Scientist: The target is nitrogen regulatory protein P-II from Alphaproteobacteria: MSISATQRVRIEILVDAPLVRLVVATAKEAGVTGYTLVRALGGEGAGGAWREDRVTGAADTKMIFLSVTTTEVADQLVEAFTPLLDSHRLIVWRSMVEVIRSEKF

The starting binder is a nanobody: QVQLQESGGGLVQAGGSLRLSCKASGIGVSRVHMTWYRQAPGKERELVALISDDGETDTVDSVKGRFTISRDNVQNTVYLEMNNLKPEDTAVYYCNAFDVRKRELYWGQGTQVTVSS

A model of the two together, with the target as the first chain:
């Protein structure tokens, strides 16, 4: 018995938590049908350290929008987010992945 | 042509209140996502509040309970109600609009808010 495996594109978007609705709306308009939201615990970038921590009073909670989709939808998604990259400080990356049950993606 | 004009900024003592307005022309405020950002001198622009095209709102934790975003579809205006202002709220406040379907982003020119101690 062989397991079907198909290439797809995994897209991840790191975003400030209050903007996640905008990211979801934009992704759906671009053709994304499924996604997962992941809370980020903290990190550091060019603008300094940030973290989700009630003790320190850090208000800068971030989320990761994650979707595994086709190449065509992934291209549309990147184009849809291009105007927002600098203004809304989105970090967008993608990678090629192999999915085991491709009919689910 | 789409334009956004902020108003309502000014000088206020700590503990005071201001209401900022962002009047839109060329687009309807209920058809776009509207966001308030602020930028203090020497600092990066930071998110303050958002109202989604469906009317849902959110604010960052640092201003939660003190700032409220709202909109008036008849006046085609989005507001930022700022209460219990603190010197660290001093910044230029910008509104922007993102049209999801057109994938177009628009910015206002900004309005200065200065909170004295």
């Amino acid at each position: 018995m062989s397991i079907s495996a198909t290439q797809r594109v995994r897209i991840e978007i790191l975003v400030d938590a209050p903007l996640v609705r905008l990211v979801v709306a934009t992704a759906k308009e671009a053709g994304v049908t499924g996604y997962t939201l992941v809370r980020a615990l903290g990190g550091e970038g060019a603008g300094g350290a940030w973290r989700e921590d009630r003790v320190t009073g850090a208000a800068d909670t971030k989320m990761i929008f994650l979707s595994v989709t086709t190449t065509e939808v992934a291209d549309q998604l990147v184009e849809a987010f291009t105007p927002l990259l600098d203004s809304h400080r989105l970090i967008v990356w993608r990678s090629m992945v192999e999915v085991i049950r491709s009919e689910k993606f | 042509q789409v334009q956004l004009q902020e108003s309502g900024g000014g000088l206020v003592q700590a503990g005071g209140s201001l209401r900022l307005s962002c009047k839109a022309s060329g687009i309807g405020v209920s058809r776009v996502h509207m966001t308030w950002y602020r930028q203090a001198p020497g600092k990066e622009r930071e998110l303050v509040a958002l109202i989604s095209d469906d009317g849902e709102t959110d604010t960052v934790d640092s201003v939660k309970g003190r700032f409220t975003i709202s909109r008036d579809n008849v006046q085609n205006t989005v507001y930022l109600e700022m209460n219990n202002l603190k010197p660290e709220d001093t910044a230029v406040y910008y509104c922007n609009a993102f049209d999801v379907r057109k994938r177009e982003l628009y910015w206002g020119q900004g309005t200065q808010v200065t909170v004295s101690s």

Where do they meet?

Colleague: Mainly on two target helices, one carrying Pro18, Leu19, Arg21, Leu22, Ala25 and Glu29, the other Pro83 and Leu84, and on the loop from Ser87 to Arg89. Numbering is sequential along each chain, without an antibody scheme. Every structure and binding outcome here is computed, not measured.

Scientist: What happens with D54G and D58Y in CDR2?

Colleague: Binder Asp54 forms a salt bridge with target Arg21, and binder Asp58 rests against target Pro18. The pair is predicted to be tolerated, without gain, so the start remains the working design. Gly54 loses the bridge and Tyr58 keeps the proline contact. Binder Tyr37 and Leu105 gain contacts, which may compensate.

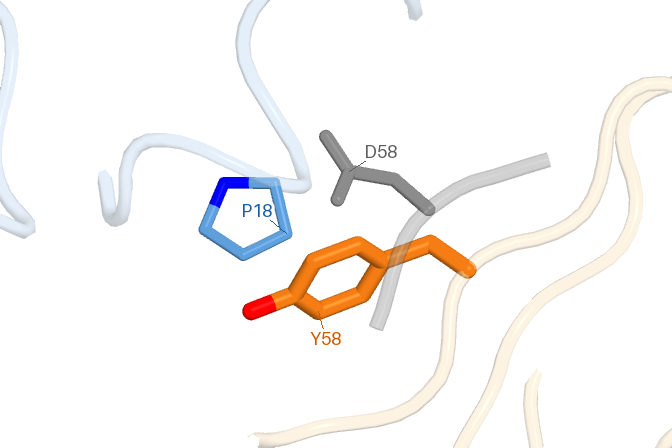
D58Y beside target Pro18, with the old side chain gray, the new orange and target residues blue. Here and below, any dashes link polar atoms that lie close in one sampled model; the description keeps to bonds found in a majority of the models.

Scientist: And E56G?

Colleague: Binder Glu56 lies against target Arg21. Predicted affinity holds level, and the mutation is set aside. Glycine only grazes the arginine, which gains a salt bridge to binder Asp58, perhaps offsetting the loss.

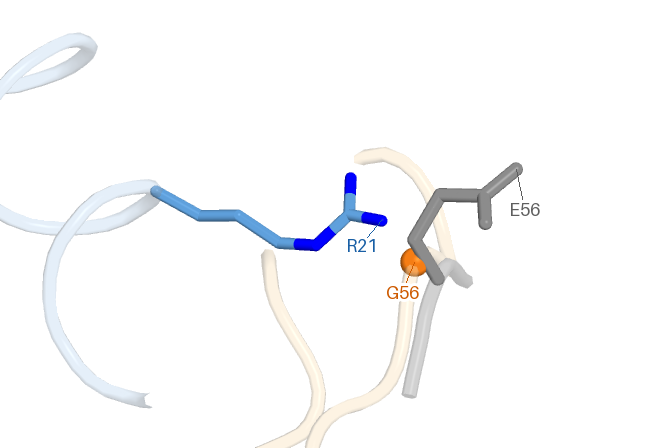
E56G beside target Arg21.

Scientist: What about H33F in CDR1?

Colleague: Binder His33 sits against target Leu22. The mutation is predicted to be advantageous, and this becomes the working design. Phe33 keeps that contact and also reaches target Arg21 and Ala25. A larger, nonpolar ring probably suits this helix face, where leucine, alanine and the arginine's hydrocarbon stem offer a greasy surface.

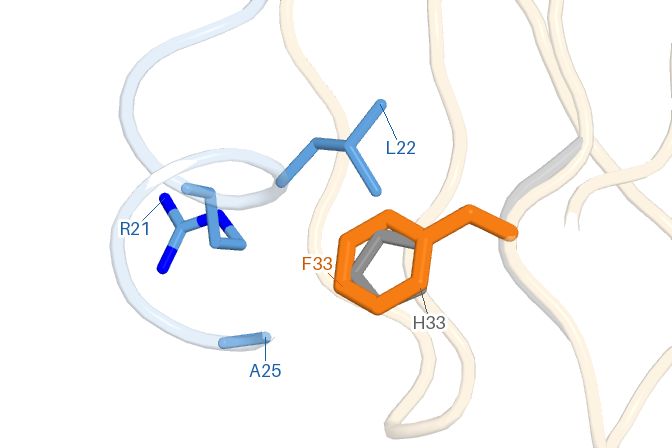
H33F with target Arg21, Leu22 and Ala25.

Scientist: How does E56G fare with binder Phe33 in place?

Colleague: Binder Glu56 still leans on target Arg21. Its replacement is computed to be neutral and is not kept. Glycine hardly reaches the arginine, suggesting that this packing contributes little.

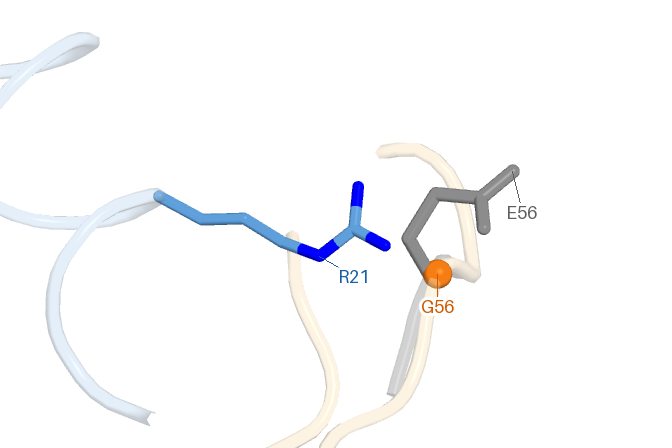
E56G near target Arg21.

Scientist: Suppose S52A accompanies E56G?

Colleague: Binder Ser52 only brushes target Arg21, which Glu56 lies against. Predicted affinity is about the same, so the working design stands. Ala52 now meets the arginine as Gly56 nearly lets go, but the added contact brings no evident benefit.

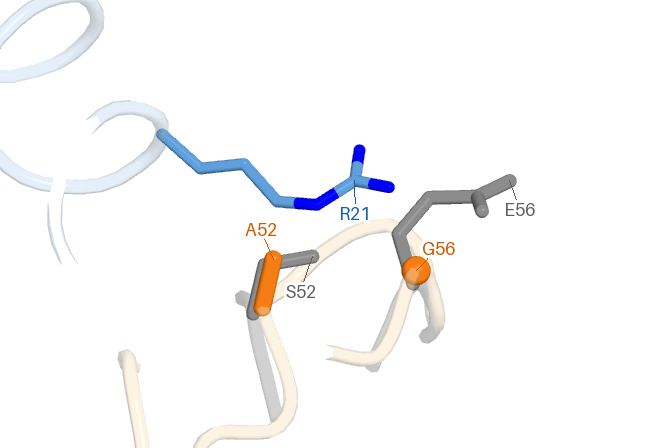
S52A and E56G around target Arg21.

Scientist: And G28L with E56G?

Colleague: Binder Gly28, in CDR1, has no lasting target contact, while Glu56 touches target Arg21. By the model, this design is about as likely to bind, and neither mutation is retained. Leu28 finds no partner for its hydrophobic side chain on the target, and Gly56 just skims the arginine.

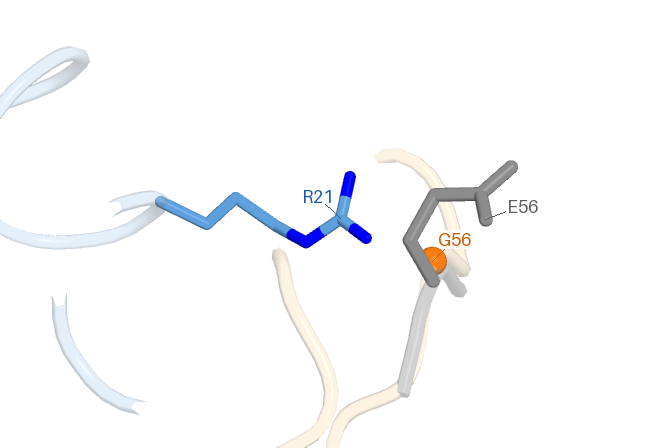
E56G and target Arg21.

Scientist: What do F33V and E56Y do?

Colleague: Binder Phe33 spans target Arg21, Leu22 and Ala25, and Glu56 adjoins that arginine. This design is expected to be a weaker binder and is dropped. Val33 reaches only the leucine, while Tyr56 keeps the arginine contact. Elsewhere, binder Arg103 switches its salt bridge from target Glu79 to Glu29, and binder Leu50 and Asp54 gain contacts. Losing the ring is a plausible cause, though the two mutations are not separated.

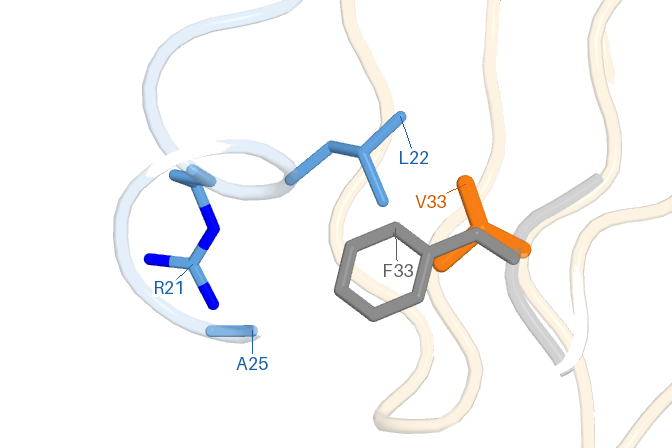
F33V with target Arg21, Leu22 and Ala25.

Scientist: How about S30R with S52A?

Colleague: Binder Ser30 makes no stable target contact, and Ser52 grazes target Arg21. Both together are predicted to be tolerated, leaving the working design as it is. Arg30 stays unengaged and Ala52 settles against the target arginine. Binder Asp54 bridges to that arginine, and binder Arg45 gains a backbone hydrogen bond to target Arg89, so extra contacts need not raise predicted affinity.

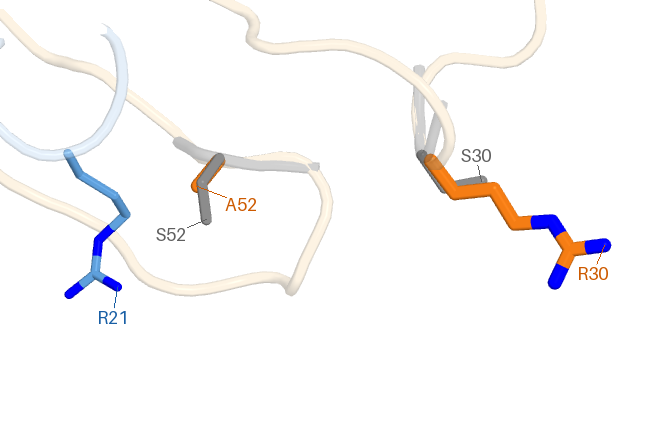
S52A and S30R, with target Arg21.

Scientist: And S30R with E56G?

Colleague: Of binder Ser30 and Glu56, only the glutamate steadily touches the target, at Arg21. The combination is computed to be neutral and is not adopted. Arg30 finds no partner, and Gly56 retains only a trace of contact.

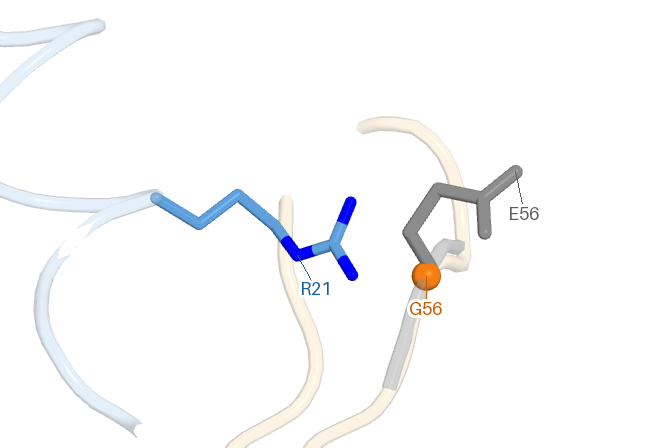
E56G next to target Arg21.

Scientist: What does S30R do alone?

Colleague: Binder Ser30 has no steady hold on the target. Predicted affinity is essentially unchanged, and serine stays. Arginine makes no lasting contact either, which probably explains why its length and charge matter little.

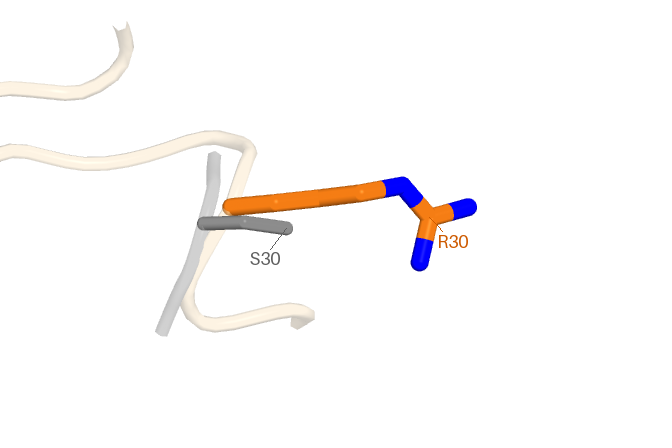
S30R, with no target residue close enough to draw.

Scientist: What about F33V with T35Q?

Colleague: Binder Phe33 covers target Arg21, Leu22 and Ala25, while binder Thr35 lightly touches target His88. The pair is computed to be unfavorable and is discarded. Gln35 hydrogen-bonds to the histidine and binder Leu105 meets target Leu84, but Val33 contacts only target Leu22. Both Val33 designs lose predicted affinity, which points toward the missing ring, although valine never appears alone.

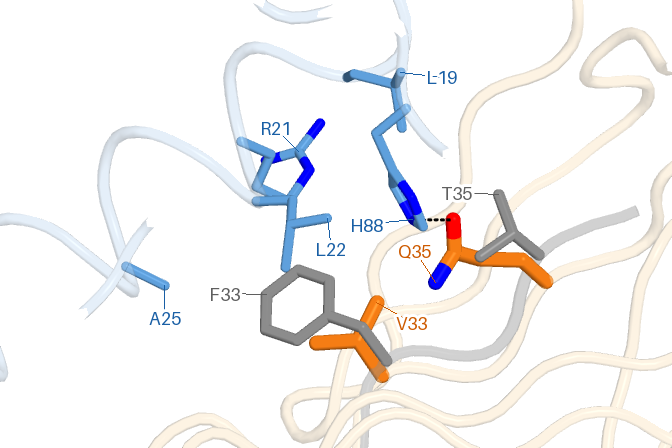
F33V and T35Q with target Leu19, Arg21, Leu22, Ala25 and His88.

Scientist: And F33K with F98L?

Colleague: Both binder rings touch target Leu22, and Phe98, in CDR3, also lies on target Pro83 and Leu84. Predicted affinity falls sharply, so both phenylalanines stay. The model cannot place this binder reliably, leaving its contacts unknown. A charge beside a hydrophobic patch and a smaller side chain between the helices could each be costly, but their effects cannot be separated.

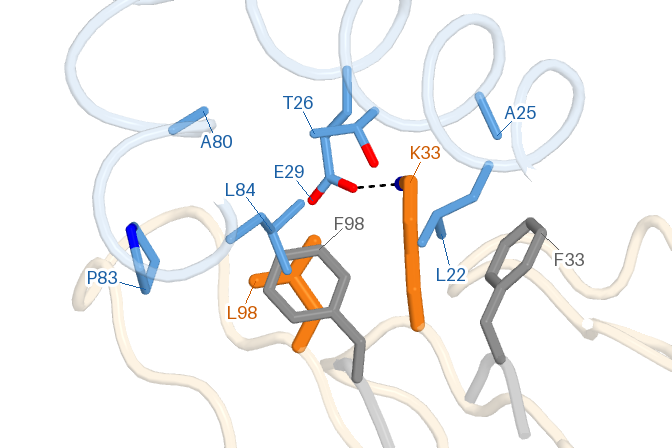
F98L and F33K with target residues including Leu22, Ala25, Pro83 and Leu84.

Scientist: What happens with M34V and E56G?

Colleague: Binder Met34, in CDR1, has no persistent target contact, and Glu56 rests on target Arg21. This is expected to be a stronger binder, and both mutations enter the working design. Val34 also stays off the target, Gly56 scarcely touches the arginine, and binder Asp61 gains packing against target Ala59. Since E56G alone is neutral on the same background, M34V seems to matter, by itself or in combination. The contacts do not show why; valine might subtly reposition neighboring Phe33.

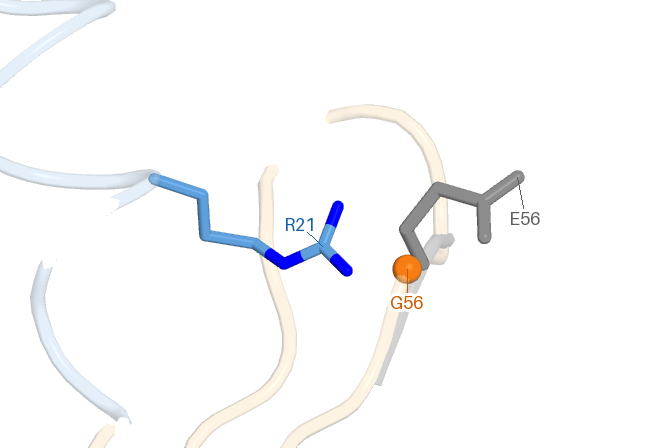
E56G alongside target Arg21.

Scientist: How does R101H in CDR3 fare?

Colleague: Binder Arg101 only brushes target Glu29. The mutation is predicted to be tolerated, but is not carried forward. His101 lies against the glutamate and hydrogen-bonds to it, perhaps just making up for the lost charge attraction.

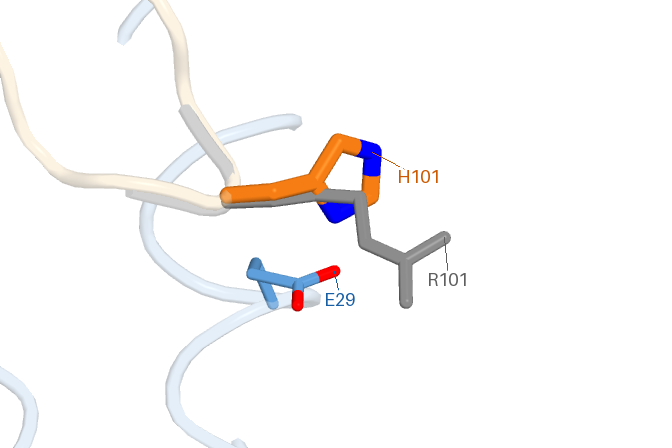
R101H beside target Glu29.

Scientist: And L50Y in CDR2?

Colleague: Binder Leu50 nestles against target Leu19, Arg21 and Leu22. The mutation is predicted to be severely damaging, so leucine stays. Tyr50 touches target Pro18 and Arg21 but loses both leucines, and binder Asp58 loses its salt bridge to that arginine. The bulky, polar-tipped ring probably fits poorly where a branched aliphatic chain sits well.

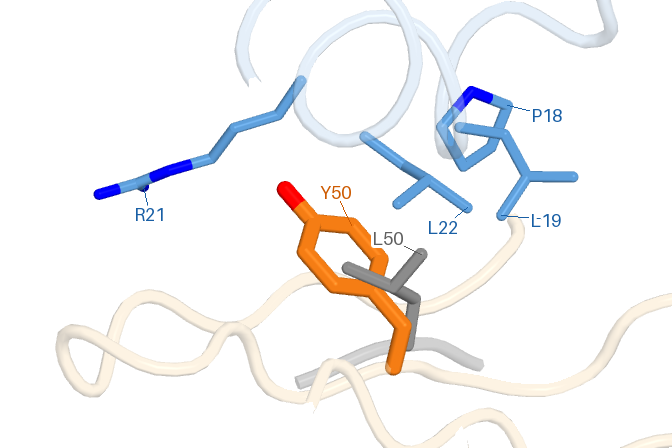
L50Y with target Pro18, Leu19, Arg21 and Leu22.

Scientist: What about L105W in CDR3?

Colleague: Binder Leu105 skims target Pro83, Leu84, Ser87 and His88. By the model, this design is less likely to bind, and it is rejected. Trp105 presses on the proline and hydrogen-bonds to its backbone, but binder Phe98 loses that proline and binder Asp61 loses target Ala59. The large ring may be displacing more useful contacts.

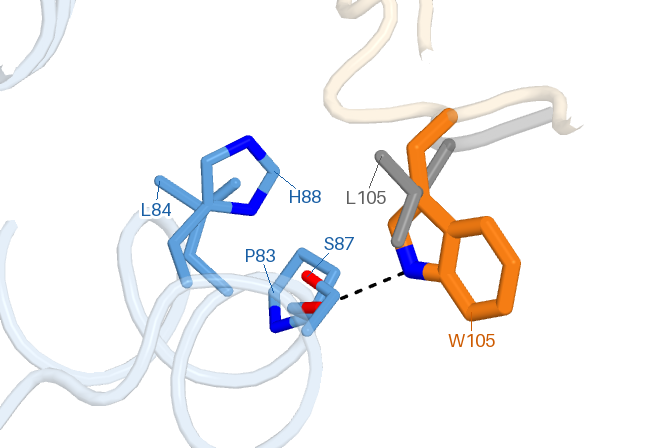
L105W with target Pro83, Leu84, Ser87 and His88.

Scientist: Which design is best overall?

Colleague: The one carrying H33F, M34V and E56G: QVQLQESGGGLVQAGGSLRLSCKASGIGVSRVFVTWYRQAPGKERELVALISDDGGTDTVDSVKGRFTISRDNVQNTVYLEMNNLKPEDTAVYYCNAFDVRKRELYWGQGTQVTVSS

It is expected to be a much stronger binder than the start, with moderate confidence in the predicted interface.

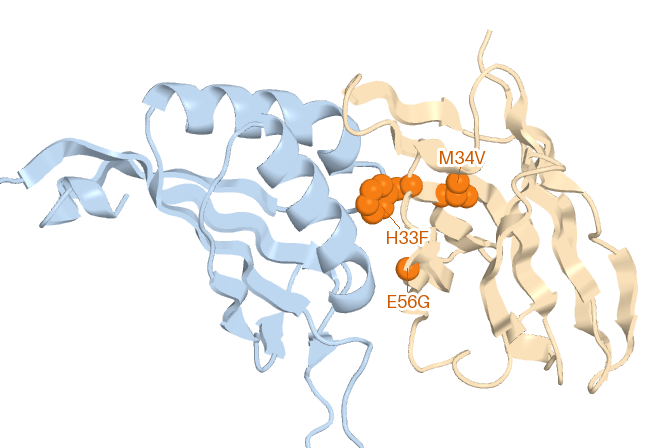
The final complex, target pale blue and binder pale orange, with H33F, M34V and E56G marked by orange spheres.

Scientist: So what does this target want from a binder?

Colleague: The predictions favor a hydrophobic center around target Leu22, with phenylalanine at binder positions 33 and 98 and leucine at 50. Binder Leu47 extends it over target Pro18 and Leu19. They also favor Val34 paired with Gly56.

Around that center, the modelled interface matches charges: binder Asp58 with target Arg21, binder Glu44 with target Arg89, and binder Arg103 with target Glu29. Binder Tyr37 and Arg45 hydrogen-bond to the target backbone around Ser87. None of these polar contacts is tested in isolation.

The mutations at binder positions 28, 30, 52 and 101 offer no predicted gain. The predictions argue against tyrosine at 50 and tryptophan at 105 and, with less certainty about individual causes, against giving up the rings at 33 and 98.